Designing an antibody Fv against an Azospirillum phage tail assembly chaperone-like domain-containing protein

Target sequence: MRIKITGDWGSIKAEVARRLAETDRYMQPDFPLTEACRQALTAYRQALRDLNHTFTSPAEVVFPPQPTIEKVKA

Starting Fv: VH: QVQLVQSGAEVKKPGASVKVSCKASGYNITDHRMNWMRQAPGQGLEWMGWINKLVRKTTYADKFQGRVTFTLDTSISTAYMELSRLRSDDTAVYYCARGNSPRGFSLDYWGQGTLVTVSS VL: DVVMTQSPLSLPVTLGQPASISCRSSQSLVDDDGDTYLHWYLQKPGQSPQLLIYLVSNRASGVPDRFSGSGSGTDFTLKISRVEAEDVGVYYCMQSVGPKSTFGQGTKLEIK

Predicted complex (target, then binder):
Amino acid sequence: MRIKITGDWGSIKAEVARRLAETDRYMQPDFPLTEACRQALTAYRQALRDLNHTFTSPAEVVFPPQPTIEKVKA
Amino acid sequence: QVQLVQSGAEVKKPGASVKVSCKASGYNITDHRMNWMRQAPGQGLEWMGWINKLVRKTTYADKFQGRVTFTLDTSISTAYMELSRLRSDDTAVYYCARGNSPRGFSLDYWGQGTLVTVSS
Amino acid sequence: DVVMTQSPLSLPVTLGQPASISCRSSQSLVDDDGDTYLHWYLQKPGQSPQLLIYLVSNRASGVPDRFSGSGSGTDFTLKISRVEAEDVGVYYCMQSVGPKSTFGQGTKLEIK
């Protein structure tokens, strides 16, 4: 049985793009995030951009978990 | 205001271990790398490695692999560096510094340094 | 391992004159997105190092505009347009392109 090796850098970058796109709406200035959640999402998105500086090879990559979205009350 | 405050100077005998603390304030320590450097008297800066909880990774310089351990206690916003089997050439000032992820992991805030003296 | 080589290692300068410090890396510091992971630090006598320049040419907060950085690929330069007494210390370049960072050996700037 052949173990499927996931991750060349092309595949990693495609997954990064998908995860960035999934969170783009929360980064709009008028989305009512708590300050803590905004900071966590900013760190998460930056960690996605930094995977190729964090891991030596695509097989090693571990994706950070997306933060839970927290909104301020109206 | 980001601040990094390190534990006080230590005197150790060869063969012992030392654990230096670095308490962070003004940001969430899980969000950036925490780097450790050292500087022997009259010498240049030497990078020892970093720890980052968000990406669940610790990286050590090859020279220190097997002798150094980085840990975080996020409940008190504190990073630790433990260096074991000390020898006299481990005498140095040890620094923690935050790696600023959006700015290419540049070391934008540094602790005040901790002198570790290893002598018989 | 990425080796960072600075020159000169000792730099005596007359007050008010320009200074230039070179840093060369053994590998390219450029990522796929075009950013270049080279930073400069100053360690003044008796102090912790402080960030001067990040990503080749960006001055850190509070750094005077007489400091500028330039370069590409593997060759980088820090320039001080007019050296002041407070600029005395040891200057380090550092790369962060991969998971393991390295410093240059340092350049000691002193007033002659």
């Amino acid at each position: 049985m052949r173990i499927k090796i996931t991750g060349d850098w092309g595949s990693i970058k495609a997954e990064v793009a998908r995860r960035l796109a999934e969170t783009d709406r929360y980064m709009q200035p008028d989305f009512p995030l708590t300050e803590a959640c905004r900071q966590a999402l900013t760190a998460y998105r930056q960690a996605l951009r930094d995977l190729n500086h964090t891991f030596t090879s695509p097989a090693e990559v571990v994706f950070p978990p997306q933060p839970t979205i927290e909104k301020v009350k109206a | 205001q980001v601040q990094l405050v390190q534990s006080g100077a230590e005197v150790k005998k060869p063969g012992a271990s030392v654990k230096v603390s670095c308490k962070a304030s003004g940001y969430n320590i899980t969000d950036h790398r925490m780097n450790w450097m050292r500087q022997a008297p009259g010498q240049g800066l030497e990078w020892m490695g970093w720890i980052n909880k968000l990406v669940r990774k610790t990286t050590y310089a090859d020279k220190f692999q097997g002798r150094v351990t980085f840990t975080l206690d996020t409940s008190i916003s504190t990073a630790y560096m433990e260096l074991s089997r000390l020898r006299s050439d481990d005498t140095a000032v040890y620094y923690c510094a935050r790696g600023n992820s959006p700015r290419g992991f540049s070391l934008d805030y540094w602790g005040q340094g901790t002198l570790v003296t290893v002598s018989s | 391992d990425v080796v960072m080589t600075q020159s000169p290692l000792s730099l005596p300068v007359t007050l008010g004159q320009p200074a230039s410090i070179s840093c060369r890396s053994s590998q390219s510091l450029v990522d796929d997105d075009g950013d270049t992971y080279l930073h400069w630090y100053l360690q003044k006598p008796g102090q912790s190092p402080q960030l001067l320049i990040y990503l080749v040419s960006n001055r850190a907060s509070g750094v005077p505009d007489r400091f500028s950085g330039s370069g590409s690929g593997t060759d980088f330069t820090l320039k001080i347009s007019r050296v002041e007494a407070e600029d005395v210390g040891v200057y380090y370049c550092m790369q962060s392109v991969g998971p393991k960072s390295t410093f240059g050996q340092g350049t000691k700037l002193e007033i002659k």

The site combines a helical stretch of the target, from Gln39 to Thr54, with the mostly looped segment from Phe55 to Pro65. Antibody residues are marked HC (heavy chain) or LC (light chain), and unmarked residues belong to the target. Numbering runs sequentially along each chain. All structures and binding effects here are computed, not measured, and may be mistaken. Each candidate is made from and compared with the current lead, initially the starting Fv.

What happens with aspartate in place of HC Arg33 and glutamate in place of LC Asp31, when both original residues hydrogen-bond to His53? The result is a large predicted loss, and both changes are dropped. No reliable bound arrangement emerges. Removing the arginine's hydrogen-bond donor is a plausible cause, though the two effects cannot be separated.

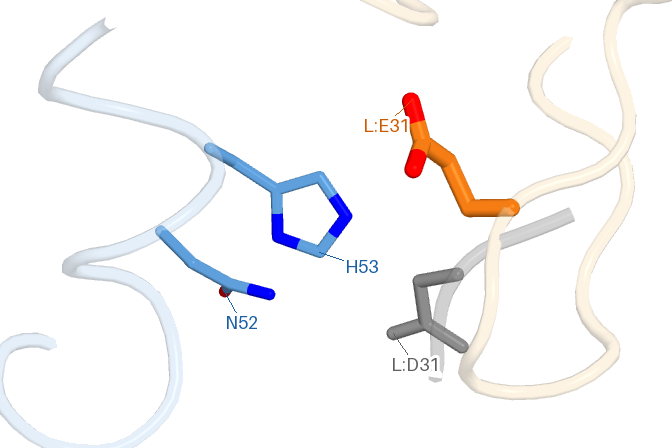
Glutamate (orange) in place of LC Asp31 (gray), with target Asn52 and His53 in blue. Throughout, dashed lines are the polar contacts of just the one model drawn; the text goes by what most predictions agree on, which may be fewer bonds.

How does tyrosine fare in place of HC Arg56, which only grazes Val62, Phe63 and Pro65? Predicted binding is about the same, so the current lead stays. The tyrosine hydrogen-bonds to the Met1 backbone and rests against Arg2 and Val62, which suggests that added contacts need not add affinity.

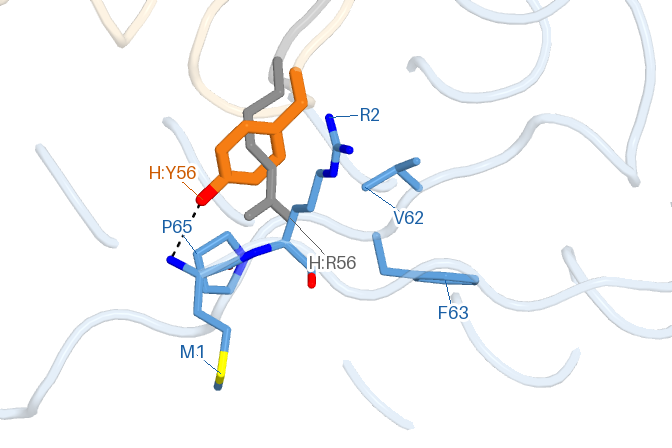
Tyrosine in place of HC Arg56, with Met1, Arg2 and Val62.

HC Arg33 hydrogen-bonds to the His53 backbone and LC Tyr37 to its side chain, so what follows from lysine and leucine in their respective places? The prediction hardly moves, and neither is kept. Lysine preserves the backbone bond and meets Thr54, while leucine still leans on His53. The tyrosine's hydrogen bond seems dispensable in this pairing.

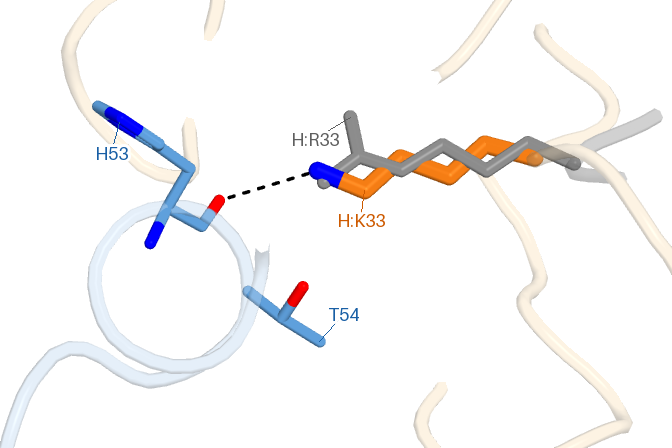
Lysine in place of HC Arg33, with His53 and Thr54.

Does methionine in place of LC Gly98, at the fringe of His53, make a difference? Predicted binding is essentially unchanged, and glycine stays. The methionine also just brushes His53, so its extra length apparently finds little to grip.

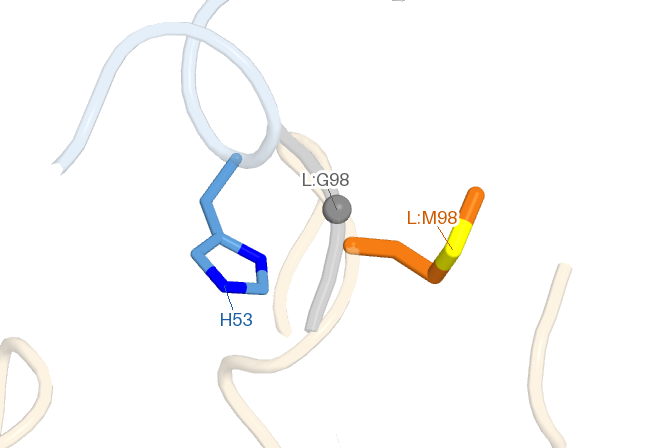
Methionine in place of LC Gly98, with His53.

What about serine in place of HC Lys57, histidine in place of LC Tyr37 and asparagine in place of LC Pro99, where the originals together cover His53, Thr54 and Phe55? This candidate is predicted to bind far more weakly and is discarded. Its placement is uncertain, but the combination may strip too much nonpolar surface from that patch.

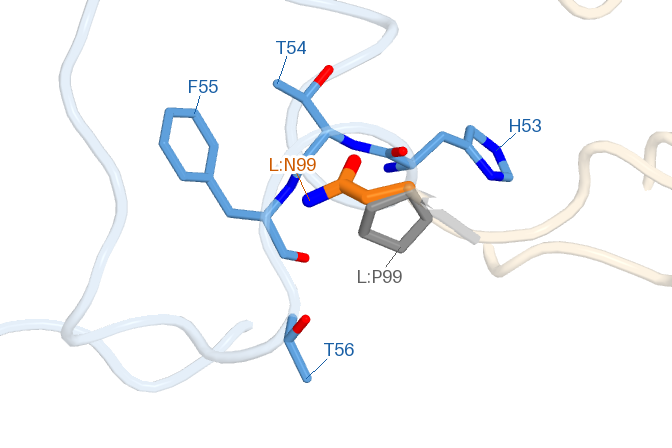
Asparagine in place of LC Pro99, overlaid on the current lead's pose, with His53 through Thr56.

HC Ser101 lightly touches Gln46 and Asp50, and LC Tyr37 holds His53, so what does arginine in place of each do? A large predicted loss follows, and the current lead stands. With no dependable structure the cause is open, although two long, charged side chains might crowd the interface.

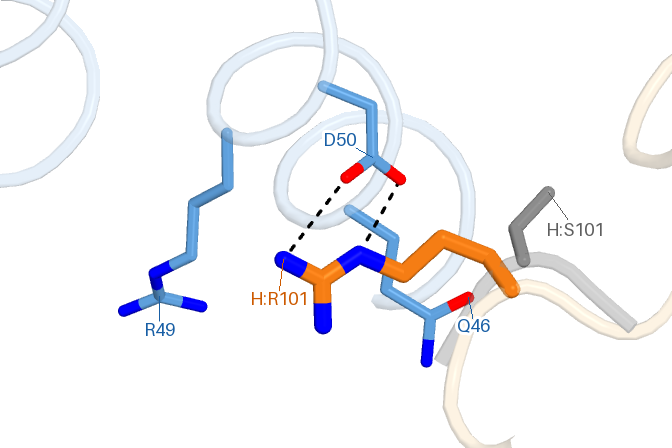
Arginine in place of HC Ser101, with Gln46, Arg49 and Asp50.

What comes of leucine in place of HC Phe105, which lies against Asp50 and His53, plus tyrosine in place of LC Ser96, which skims His53? The pair is predicted to bind more weakly and is set aside. Leucine scarcely reaches either target residue, and tyrosine remains marginal. The missing aromatic face at HC 105 is the likelier explanation, though it is not tested alone.

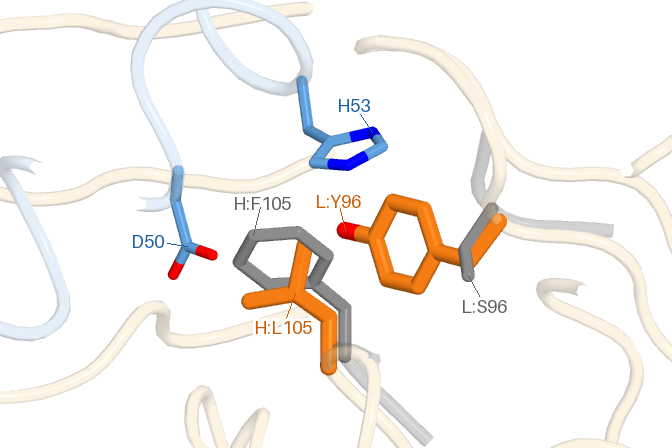
Leucine in place of HC Phe105 and tyrosine in place of LC Ser96, with Asp50 and His53.

How does histidine do in place of HC Val55, which sits against Thr54? It comes out level in predicted binding, so valine remains. Histidine hydrogen-bonds to the Ala47 backbone and contacts Ala47, Thr54 and Phe55. The cost of burying a polar ring may offset those interactions.

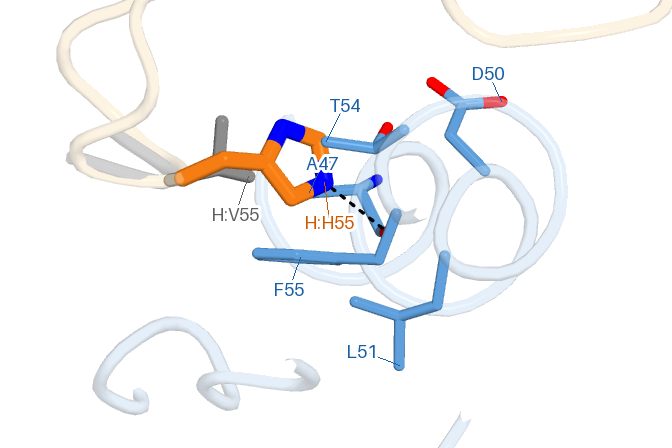
Histidine in place of HC Val55, with Ala47, Thr54 and Phe55.

What is the effect of isoleucine in place of HC Leu54, glutamine in place of HC Pro102 and alanine in place of LC Pro99? The leucine touches Ala43, Ala47 and Pro64, the HC proline Gln46, and the LC proline His53 through Phe55. The predicted loss is large, and none is kept. No trustworthy complex emerges, perhaps because altered branching and the removal of two rigid prolines reshape the contact loops.

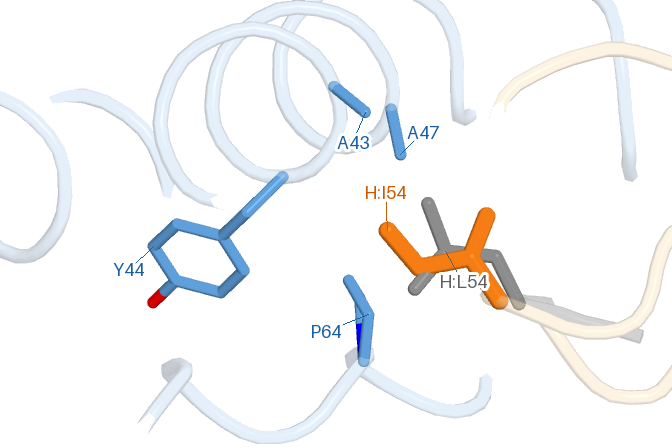
Isoleucine in place of HC Leu54, with Ala43, Ala47 and Pro64.

And arginine in place of HC Leu54, histidine in place of HC Ser101 and tyrosine in place of LC Asp31? The leucine meets the same nonpolar patch, the serine grazes Gln46 and Asp50, and the aspartate bonds to His53. Far weaker binding is predicted, leaving the current lead in place. The new contacts are uncertain, but a charge facing alanines and a proline is one possible cause.

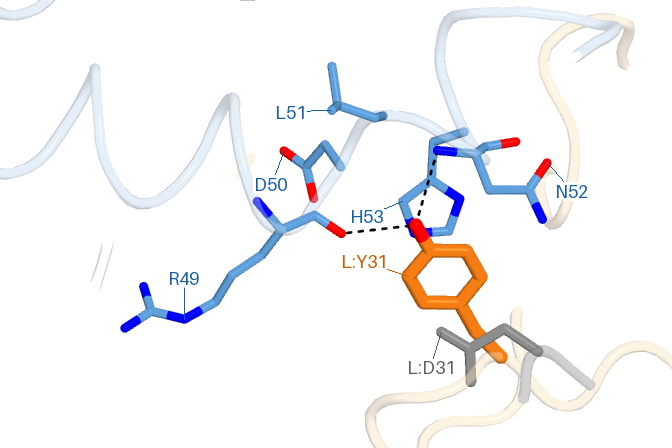
Tyrosine in place of LC Asp31, with Arg49 through His53.

What does threonine alone do in place of HC Pro102, which rests on Gln46? It brings a predicted loss and is not adopted. The Fv cannot be placed with confidence, so any reason is tentative: a small, branched, polar side chain may fit this helix surface poorly.

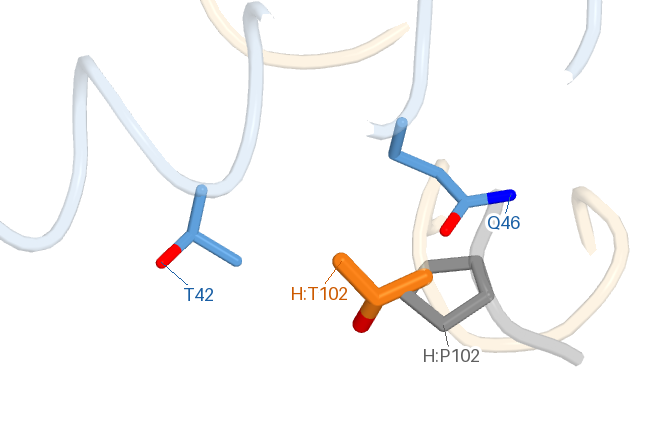
Threonine in place of HC Pro102, with Thr42 and Gln46.

HC Asp31 touches Ala43 and HC Pro102 touches Gln46, so how do tryptophan and tyrosine fare in their respective places? The candidate is predicted to bind more tightly and becomes the current lead. Tryptophan spreads over Gln39, Ala40 and Ala43, while tyrosine lies along Thr42 and Gln46 and hydrogen-bonds to the Ala43 backbone. Broader coverage of the helix probably helps, though neither ring can be credited alone.

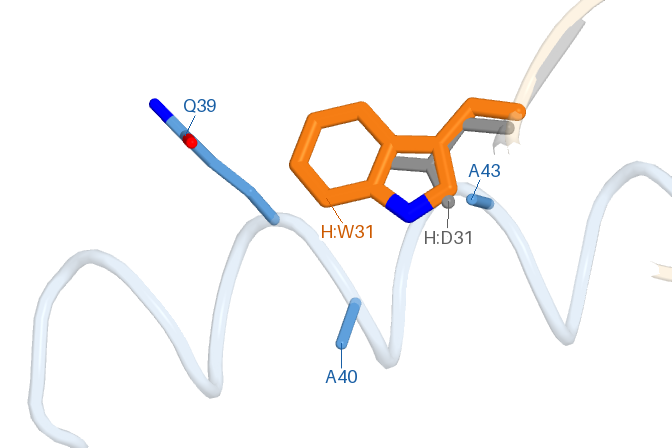
Tryptophan in place of HC Asp31, with Gln39, Ala40 and Ala43.

What follows from glycine in place of both HC Trp31 and HC Tyr102 on that helix, with arginine in place of HC Lys57 against Thr54 and Phe55? A large predicted loss rules this candidate out. Arginine keeps the lysine's contacts, adding a hydrogen bond to the Thr54 backbone and a salt bridge to Glu60, but neither glycine holds the target. Losing the rings seems to outweigh whatever arginine offers.

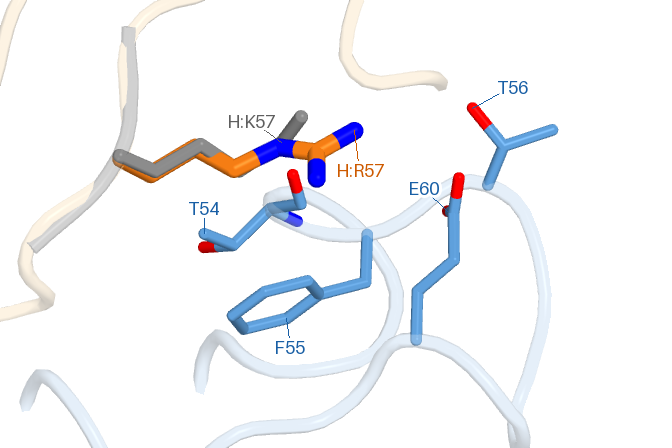
Arginine in place of HC Lys57, with Thr54, Phe55 and Glu60.

What happens with arginine in place of LC Asp31, which touches and hydrogen-bonds to His53? This single change gives a large predicted gain and joins the current lead. Arginine stays against His53 and hydrogen-bonds to both the backbone and side chain of Asn52, so its reach and donor groups probably suit this spot. Elsewhere, HC Arg33 shifts from the His53 backbone to the His53 and Thr54 side chains, HC Trp50 meets Thr54, and HC Leu54 leaves Ala43 and Ala47.

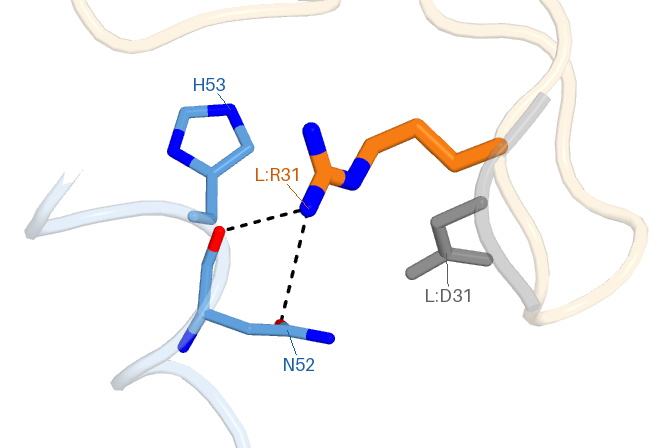
Arginine in place of LC Asp31, with Asn52 and His53.

How about valine in place of HC Leu54, now against Pro64, and isoleucine in place of HC Arg56, now near the similarly charged Arg2? Weaker binding is predicted, and both are dropped. Valine still meets Pro64, and isoleucine makes no lasting contact. Removing a repulsion should help, so the contacts do not explain this result.

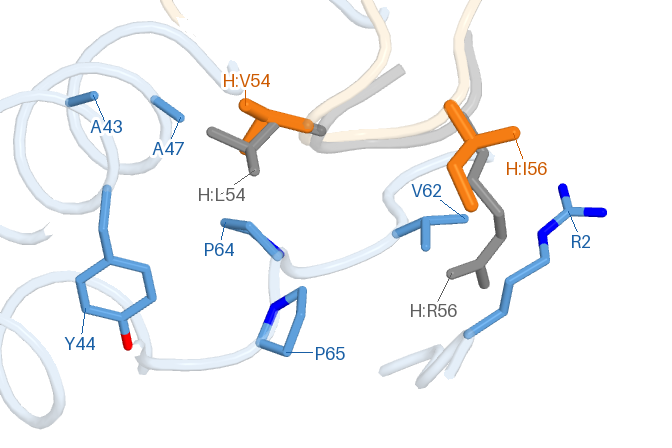
Valine in place of HC Leu54 and isoleucine in place of HC Arg56, with Arg2 and Pro64.

What results from tyrosine in place of HC Arg33, bonded to His53 and Thr54, and leucine in place of LC Pro99, now against Thr56? The outcome is a predicted loss, so the current lead holds. Leucine touches Thr54 and Thr56, while tyrosine bonds only to Thr54. The missing His53 bond or a loop loosened without proline could be responsible.

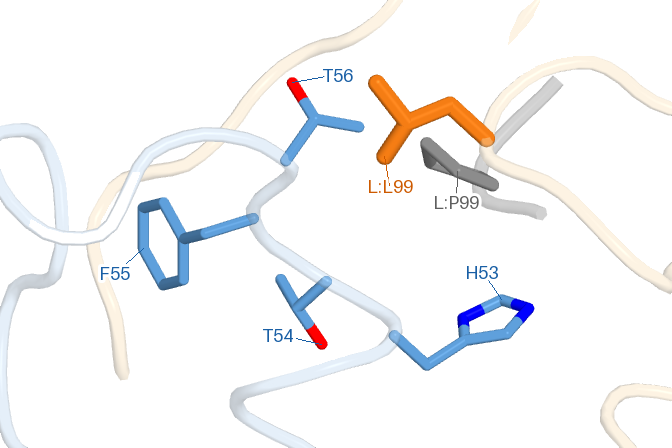
Leucine in place of LC Pro99, with His53 through Thr56.

What about leucine in place of HC Asn52, asparagine in place of LC Asp35 and serine in place of LC Gly98? Of the originals, only the glycine steadily engages the target, bonding to His53 through its own backbone. The candidate is predicted to bind more tightly, and all three are kept. Leucine grazes Thr54, asparagine has no steady contact, and serine merely brushes His53, which explains little. The benefit may be indirect, since HC Leu54 regains Ala47 and LC Pro99 regains His53.

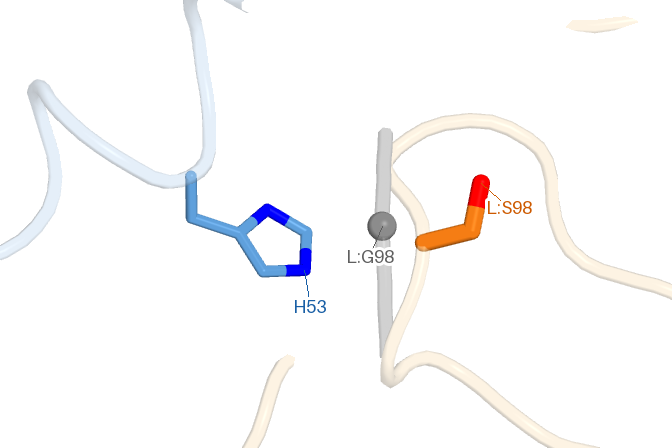
Serine in place of LC Gly98, with His53.

This candidate is the best overall and is predicted to bind far more tightly than the starting Fv, with a confidently modelled interface. It carries forward HC Trp31, HC Leu52, HC Tyr102, LC Arg31, LC Asn35 and LC Ser98.

Final Fv: VH: QVQLVQSGAEVKKPGASVKVSCKASGYNITWHRMNWMRQAPGQGLEWMGWILKLVRKTTYADKFQGRVTFTLDTSISTAYMELSRLRSDDTAVYYCARGNSYRGFSLDYWGQGTLVTVSS VL: DVVMTQSPLSLPVTLGQPASISCRSSQSLVRDDGNTYLHWYLQKPGQSPQLLIYLVSNRASGVPDRFSGSGSGTDFTLKISRVEAEDVGVYYCMQSVSPKSTFGQGTKLEIK

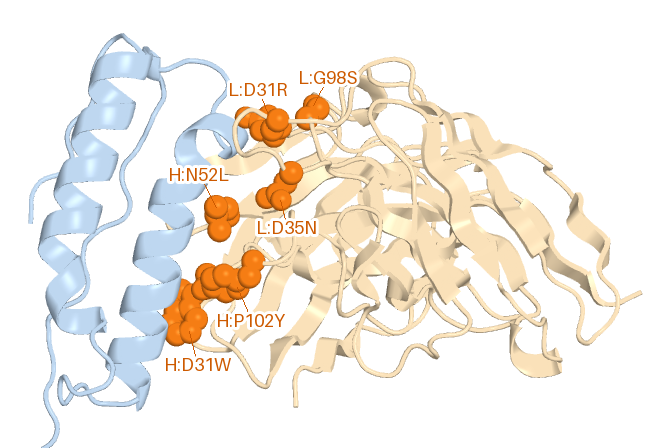
The final complex, with the target pale blue, the Fv pale orange and the changed side chains as orange spheres.

The predictions favor a binder that surrounds His53 and its neighbors with both hydrogen bonds and close packing. The clearest single preference is for arginine at LC 31, a long donor that reaches target Asn52. HC Arg33 bonds to His53 and Thr54, the LC Ser96 backbone also bonds to His53, and the rings of HC Phe105 and LC Pro99 rest against it.

Along the helix from Gln39 to Gln46, the predictions favor large aromatic side chains at HC 31 and HC 102 together, beside a backbone hydrogen bond from HC Ser101. Aliphatic HC Leu54 and HC Val55 cover the nonpolar patch of Ala47, Phe55, Val62 and Pro64, while HC Trp50 and HC Lys57 flank Thr54.

The predictions disfavor threonine at HC 102. Evidence from combined changes also argues against glycines at HC 31 and HC 102, giving up the basic side chain at HC 33 or the ring at HC 105, and replacing HC Leu54 or LC Pro99. Extra contacts from histidine at HC 55 or tyrosine at HC 56 bring no predicted gain on their own.